# Swapping side chains on a minibinder for a Mobiluncus metallo-endopeptidase

The target was an ImmA/IrrE family metallo-endopeptidase from Mobiluncus.

Target sequence: MVFLKGSDSRERLTFTLAHELGHIILNHSCSNESYVREEQEANFFASYLLMPDIIARILFSPVSPQDVMGFCGVTASCAWEMCRRINRVYKGKYEIKDYEFRIIEAFFIQENLKAKNRLDLREIS

Starting minibinder: SDREFLRSEFAPALAGGPSFEALEAQIRRRRERVARESDPERRATTRRALDLMEEVLDELRRE

Every structure and every change in binding described here came from prediction, not measurement.

## Helix 3 and the target's L17 and L21

The first variant made the swaps A49V+M53Q in the binder's helix 3. A49 had rested against target T16 and L17, and M53 against target L17, E20, L21 and I24. Predicted affinity was far lower, and no reliable bound structure emerged. A branched valine may have fitted poorly, or glutamine's polar amide may have been costly to bury among leucines.

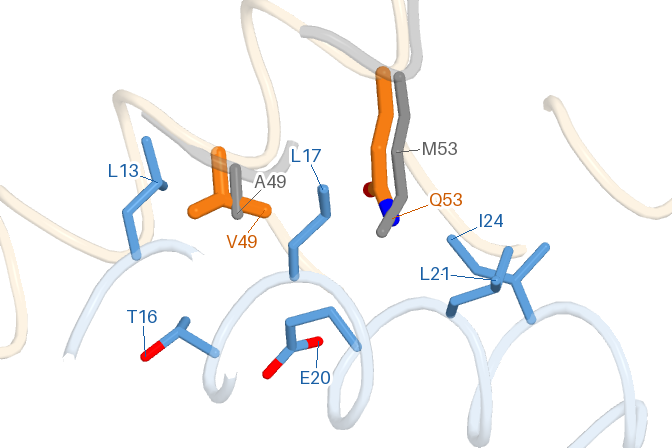
A49V+M53Q overlaid on the earlier pose near target T16, L17, E20, L21 and I24, with old side chains gray, new ones orange and target residues blue. Only one of the repeated predictions is pictured each time, with dashes for its possible hydrogen bonds; the discussion ignores those that don't recur across predictions.

V34A+M53L changed the same methionine, along with a helix 2 valine that had no lasting hold on the target. Predicted affinity hardly moved, so the starting design remained the current lead. L53 kept methionine's contacts except target I24, while binder R30 gained a salt bridge to target E39. Leucine seemed a fair hydrophobic substitute.

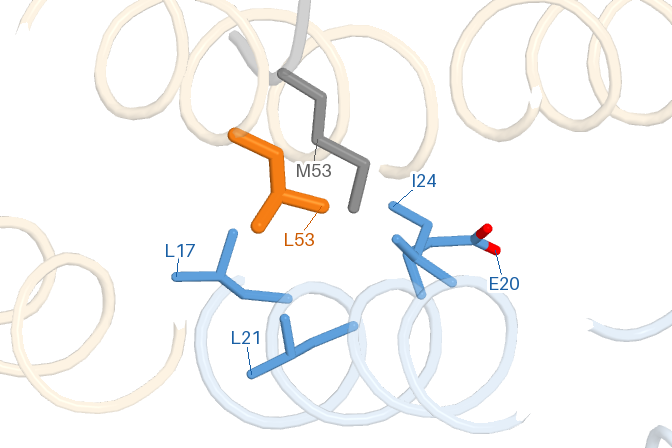
M53L beside target L17, E20, L21 and I24.

## Helices 2 and 3 around the target's I24

Q26R+M53I paired another swap at 53 with one in helix 2. Q26 had touched target I24 and hydrogen-bonded to target N27 and the backbone of H23 and H28. Predicted affinity was higher, and this became the current lead.

R26 kept the N27 bond but moved its backbone bonds to target I24 and I25. I53 covered target L17, E20 and L21, and binder R29 and R30 gained polar contacts. Since leucine at 53 had made similar contacts without benefit, arginine's long reach was a plausible explanation, though neither swap was tested alone.

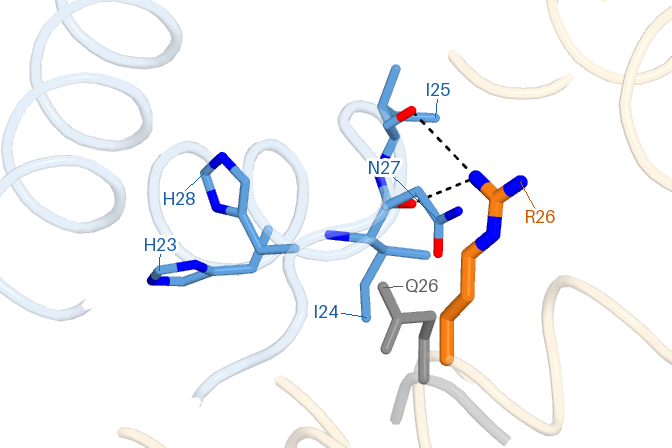
Q26R with target H23, I24, I25, N27 and H28.

R26Y+I53F put aromatic rings at those two positions, replacing the arginine bonded to target I24, I25 and N27 and the isoleucine beside target L17 and L21. The result was much lower predicted affinity, with no dependable placement of the binder. Tyrosine probably could not reproduce arginine's hydrogen bonds, and phenylalanine may have been too bulky.

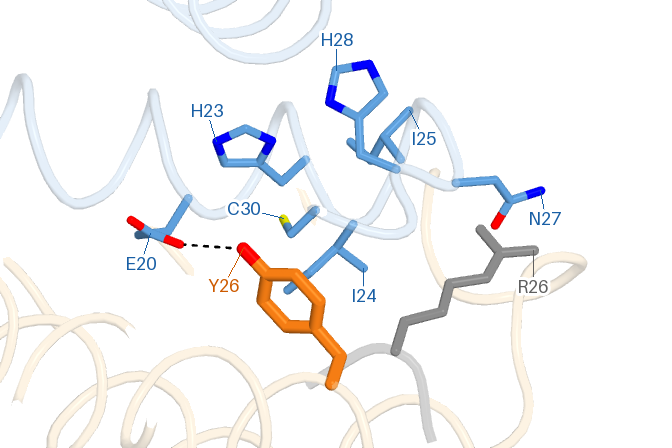
R26Y near target H23, I24, I25, N27 and H28.

## Helix 1 and the target's L17, E20 and L21

In F10K+T46D, charges replaced a helix 1 phenylalanine lying on target L21 and a helix 3 threonine touching target E20. Predicted affinity fell steeply, and the bound arrangement became uncertain. Aspartate might have repelled E20, while lysine was probably a poor partner for a leucine.

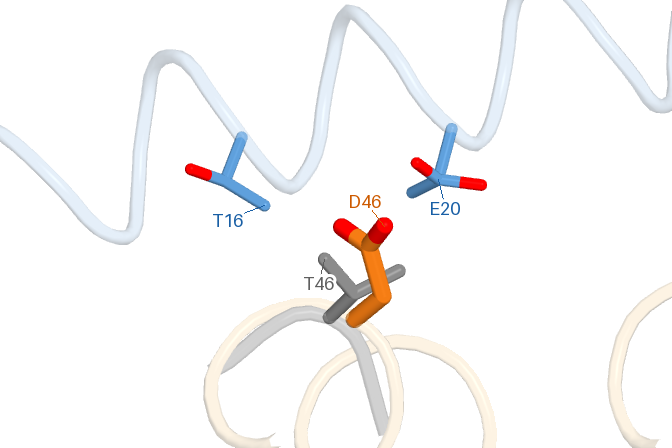
T46D superimposed on the earlier pose beside target T16 and E20.

D2L+F5M altered the start of helix 1, where D2 had touched target L17 and F5 had touched target L49. With higher predicted affinity, the variant took over as the current lead. L2 reached target T14 as well as L17, M5 stayed on L49, and binder I53 picked up target I24. Better hydrophobic matching may have outweighed the loss of polar contacts from binder R30 and R33, including the bridge to target E39.

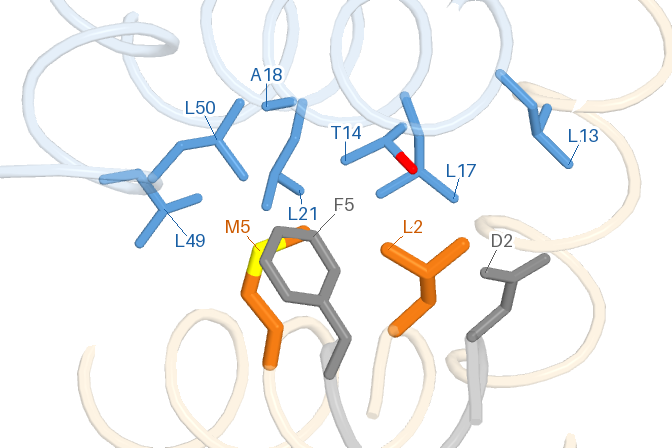
D2L+F5M among target T14, L17, L21 and L49.

## Helix 2 along the target's I24 to Y35

R26Y+R48Q replaced the arginine bonded to target I24 and N27, and a helix 3 arginine resting on target L13. Predicted affinity was far lower, without a convincing complex. Both tyrosine variants had now fared badly, which cast suspicion on R26Y without clearing its partners.

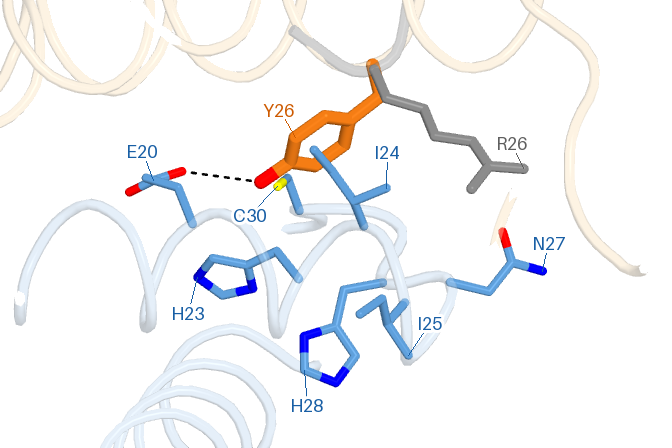
R26Y alongside target I24, N27 and their neighbors.

Next came R26L+I27S, at adjacent binder residues that had both leaned on target I24. This pair also gave much lower predicted affinity and no trustworthy pose. Leucine's side chain could not donate hydrogen bonds and serine offered little hydrophobic surface, so both kinds of grip may have weakened.

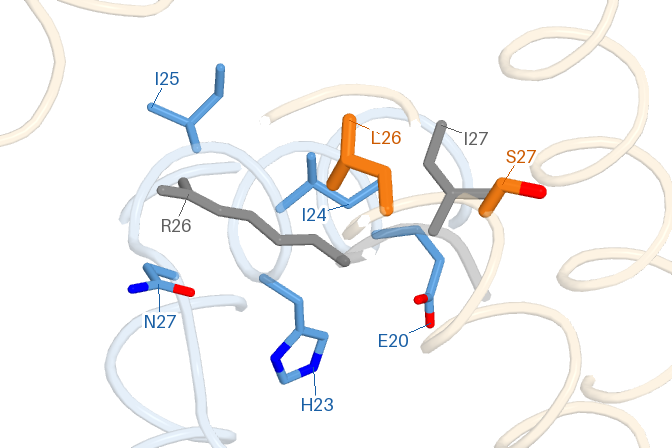
R26L+I27S placed on the earlier pose near target H23, I24, I25 and N27.

R33F+I53S changed an arginine lying against target Y35 and the isoleucine covering target L17, E20, L21 and I24. Predicted affinity stayed about level, and the current lead was kept. F33 met target C30 and Y35, whereas S53 only grazed L17 and I24. The ring may have compensated for lost packing, or position 53 may have tolerated a small side chain better than its contacts suggested.

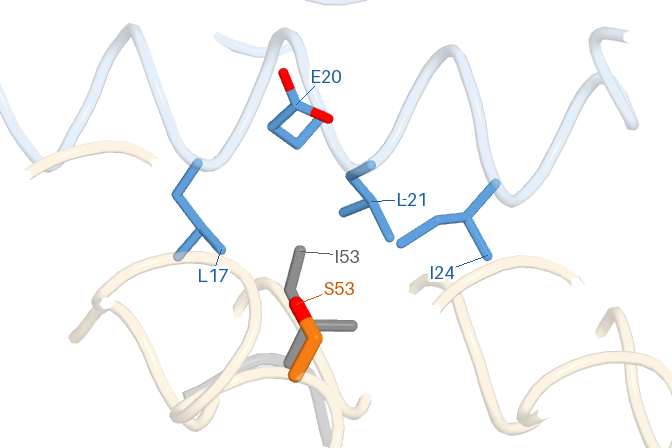
I53S facing target L17, E20, L21 and I24.

A13G+R33D replaced the same arginine by target Y35, plus a helix 1 alanine that had only brushed target I25. Predicted affinity dropped sharply. G13 made no consistent contact, D33 scarcely reached target S29 and C30, and binder R29 lost its packing on both. A short, acidic side chain may have unsettled the contacts with this loop, and glycine may have loosened helix 1.

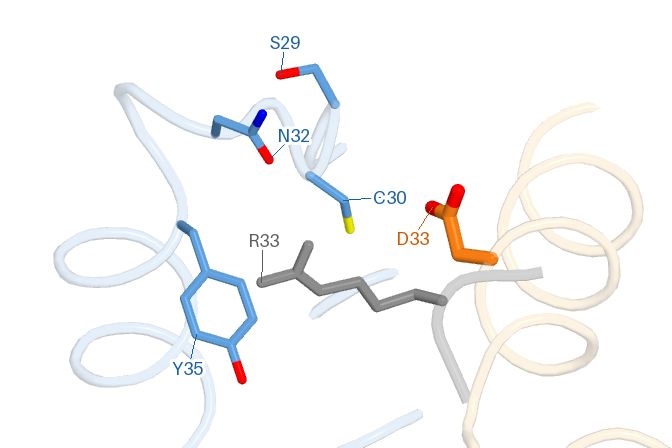
R33D with target S29, C30, N32 and Y35.

R26V+R30Y exchanged two helix 2 arginines. R26 had bonded to target I24 and N27, while R30 had formed a salt bridge with target E20 and touched H23 and C30. The variant had far lower predicted affinity and could not be placed with confidence. Neither replacement carried a positive charge, so losing the bridge along with R26's hydrogen bonds was a likely cause.

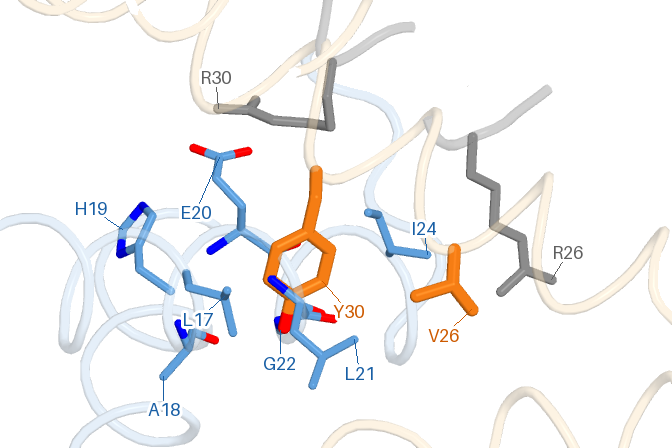
R26V+R30Y overlaid on the earlier pose near target L17, E20, L21 and I24.

## Helices 1 to 3 along the target's hydrophobic face

E9S+I27H replaced a glutamate lying across target L21 and L49 and the isoleucine on target I24. Predicted affinity was much lower, and no clear binding mode appeared. Both variants with a polar residue at 27 had now lost their pose, hinting that I24 favored a hydrophobic partner. Shortening E9 could also have removed useful packing.

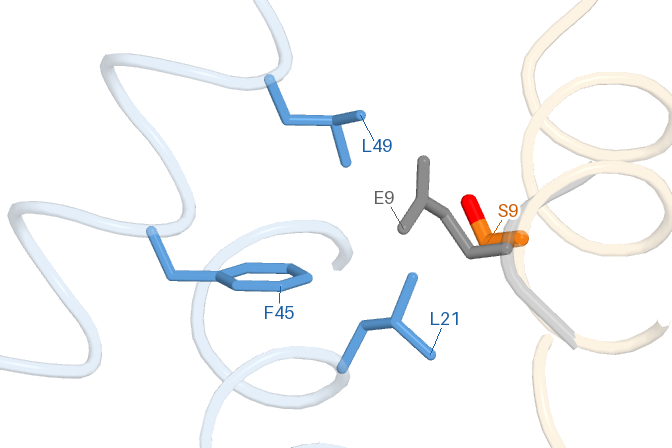
E9S superimposed on the earlier pose beside target L21, F45 and L49.

In M5V+A49Y, the outgoing methionine had touched target L49, and the alanine had sat against target T16 and L17. Predicted affinity came out lower. V5 kept methionine's contact, and Y49 added packing and a backbone hydrogen bond to target L13. However, binder R29 and R30 lost target C30, and binder T45 lost target T16. Making room for the ring may have cost contacts elsewhere.

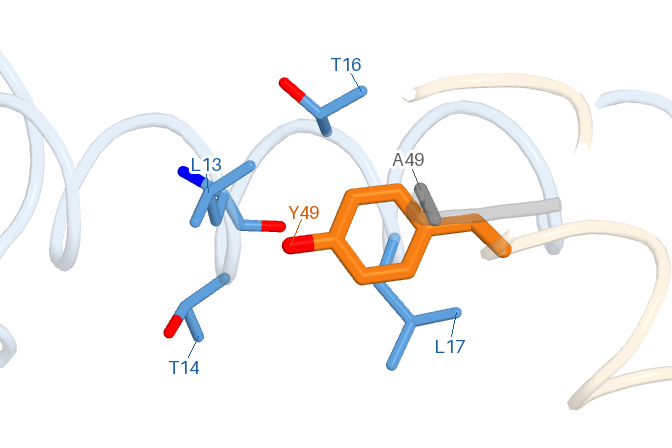
A49Y against target L13, T14, T16 and L17.

## The target's loop around C30

P12G+R29L removed a helix 1 proline with no regular target contact, and an arginine that had bonded to the backbone of target H28 and touched S29 and C30. Predicted affinity rose, and both swaps entered the current lead. G12 still made no steady contact, L29 rested on target C30, and binder R33 gained a hydrogen bond to that residue's backbone. The new bond may have helped, as might removing a helix-distorting proline, but the contacts did not settle which.

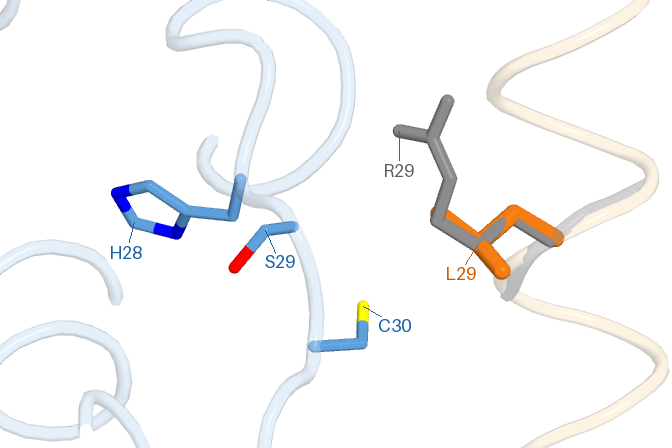
R29L near target H28, S29 and C30, with the old binder overlaid on the new pose.

L29R+R33H restored arginine at 29 and replaced it at 33. Both outgoing residues had touched target C30, with R33 also bonding to its backbone. Predicted affinity was essentially unchanged, and the current lead stood. R29 bonded to target N27 and the H28 backbone, while H33 only skimmed C30 and Y35. Gains and losses along the loop may have balanced.

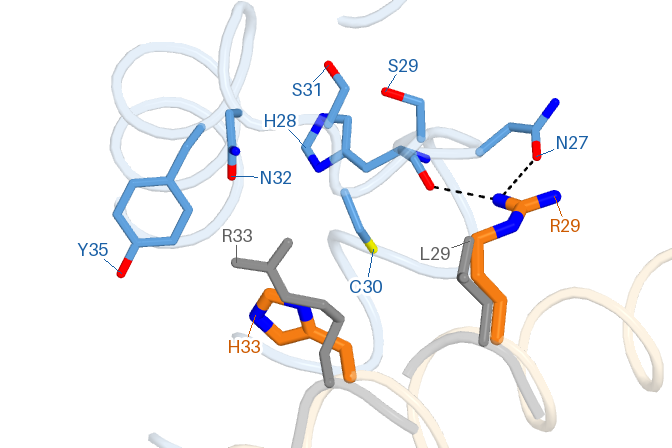
L29R+R33H along target N27 to N32, with Y35 nearby.

## Helix 3 along the target's R12 to E20

T45F+R48E changed two helix 3 residues that had touched target L13, with T45 also meeting target T16. This combination lowered predicted affinity. F45 spread across target S9, R12, L13 and T16, and E48 still touched L13, so the contacts offered no clear explanation. The ring's bulk or the charge reversal may have carried a cost.

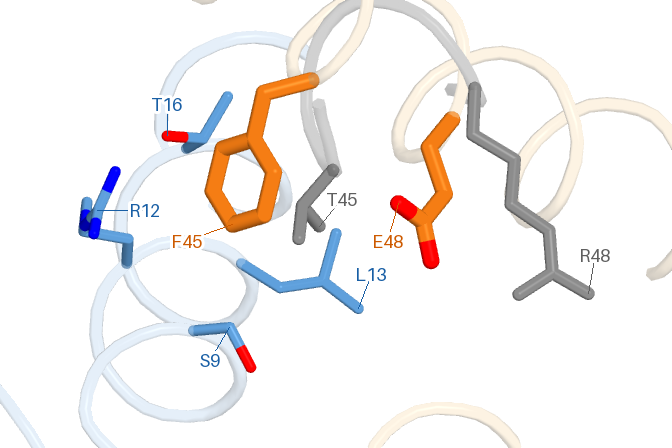
T45F+R48E beside target S9, R12, L13 and T16.

L6P+T45F combined the same threonine swap with one at a helix 1 leucine that had lain on target L17 and L21. Predicted affinity was far lower, and the binder shifted position. P6 only brushed target T14 and L50, binder F45 touched just target R12, and binder L2, M5 and E9 all lost contacts. Proline probably distorted helix 1 while also removing leucine's packing, although T45F may have contributed.

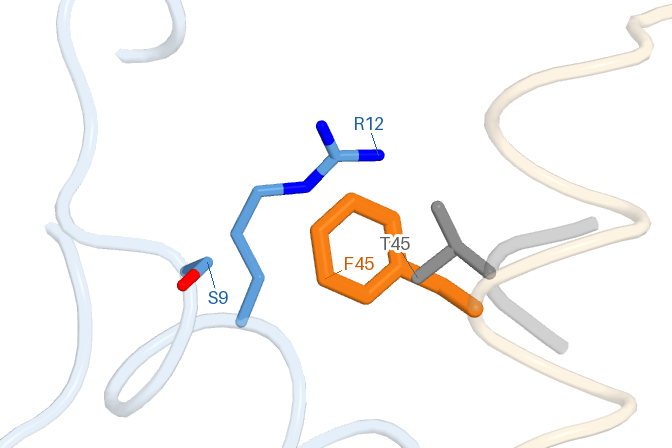
T45F near target S9 and R12, with the old binder superimposed on the new pose.

L29R+T46S replaced the leucine on target C30 and the threonine on target T16 and E20. Predicted affinity held roughly steady, and neither swap was kept. R29 again bonded to target N27 and the H28 backbone, S46 hydrogen-bonded to target E20, and binder I53 lost target I24. Arginine had now returned to 29 twice without a clear penalty, a reason not to credit the earlier gain to leucine alone.

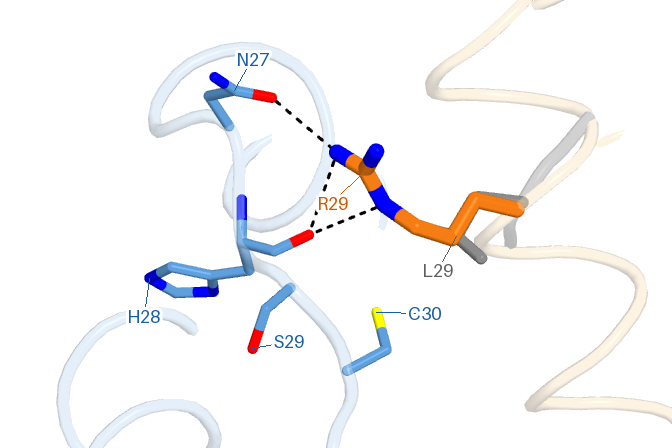
L29R with target N27, H28, S29 and C30.

## The whole interface

The best design carried D2L+F5M+P12G+Q26R+R29L+M53I. Its predicted affinity was far higher than that of the starting design, and its interface was modelled with confidence.

Final sequence: SLREMLRSEFAGALAGGPSFEALEARIRLRRERVARESDPERRATTRRALDLIEEVLDELRRE

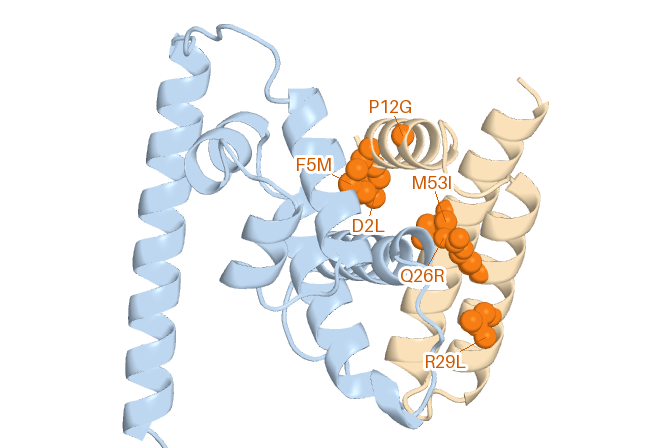
The final complex, with the target pale blue, the binder pale orange and side chains that differ from the start shown as orange spheres.

The predictions favored hydrophobic cover for the target's T14, L17, L21, I24 and L49. Binder L2, M5, L6 and F10 supplied it from helix 1, helped by E9, with I27 on helix 2 and A49, L52 and I53 on helix 3. Position 53 allowed some latitude, since variants with leucine or serine held level, while alanine remained the best choice tried at 49.

Beside that surface, the predictions favored arginine at binder 26, bonding to target N27 and the I24 backbone, and at 30, pairing with target E20. Binder 46, also next to E20, suited a small, uncharged threonine or serine. The target's C30 region appeared more forgiving, accepting leucine or arginine at binder 29 and arginine, phenylalanine or histidine at 33.

Because swaps came in pairs, blame for any single one remained an inference. Still, the predictions argued against replacing binder R26 or R30, placing polar residues at 10 or 27, adding aspartate at 33 or 46, introducing large rings at 45, 49 or 53, and putting proline at 6.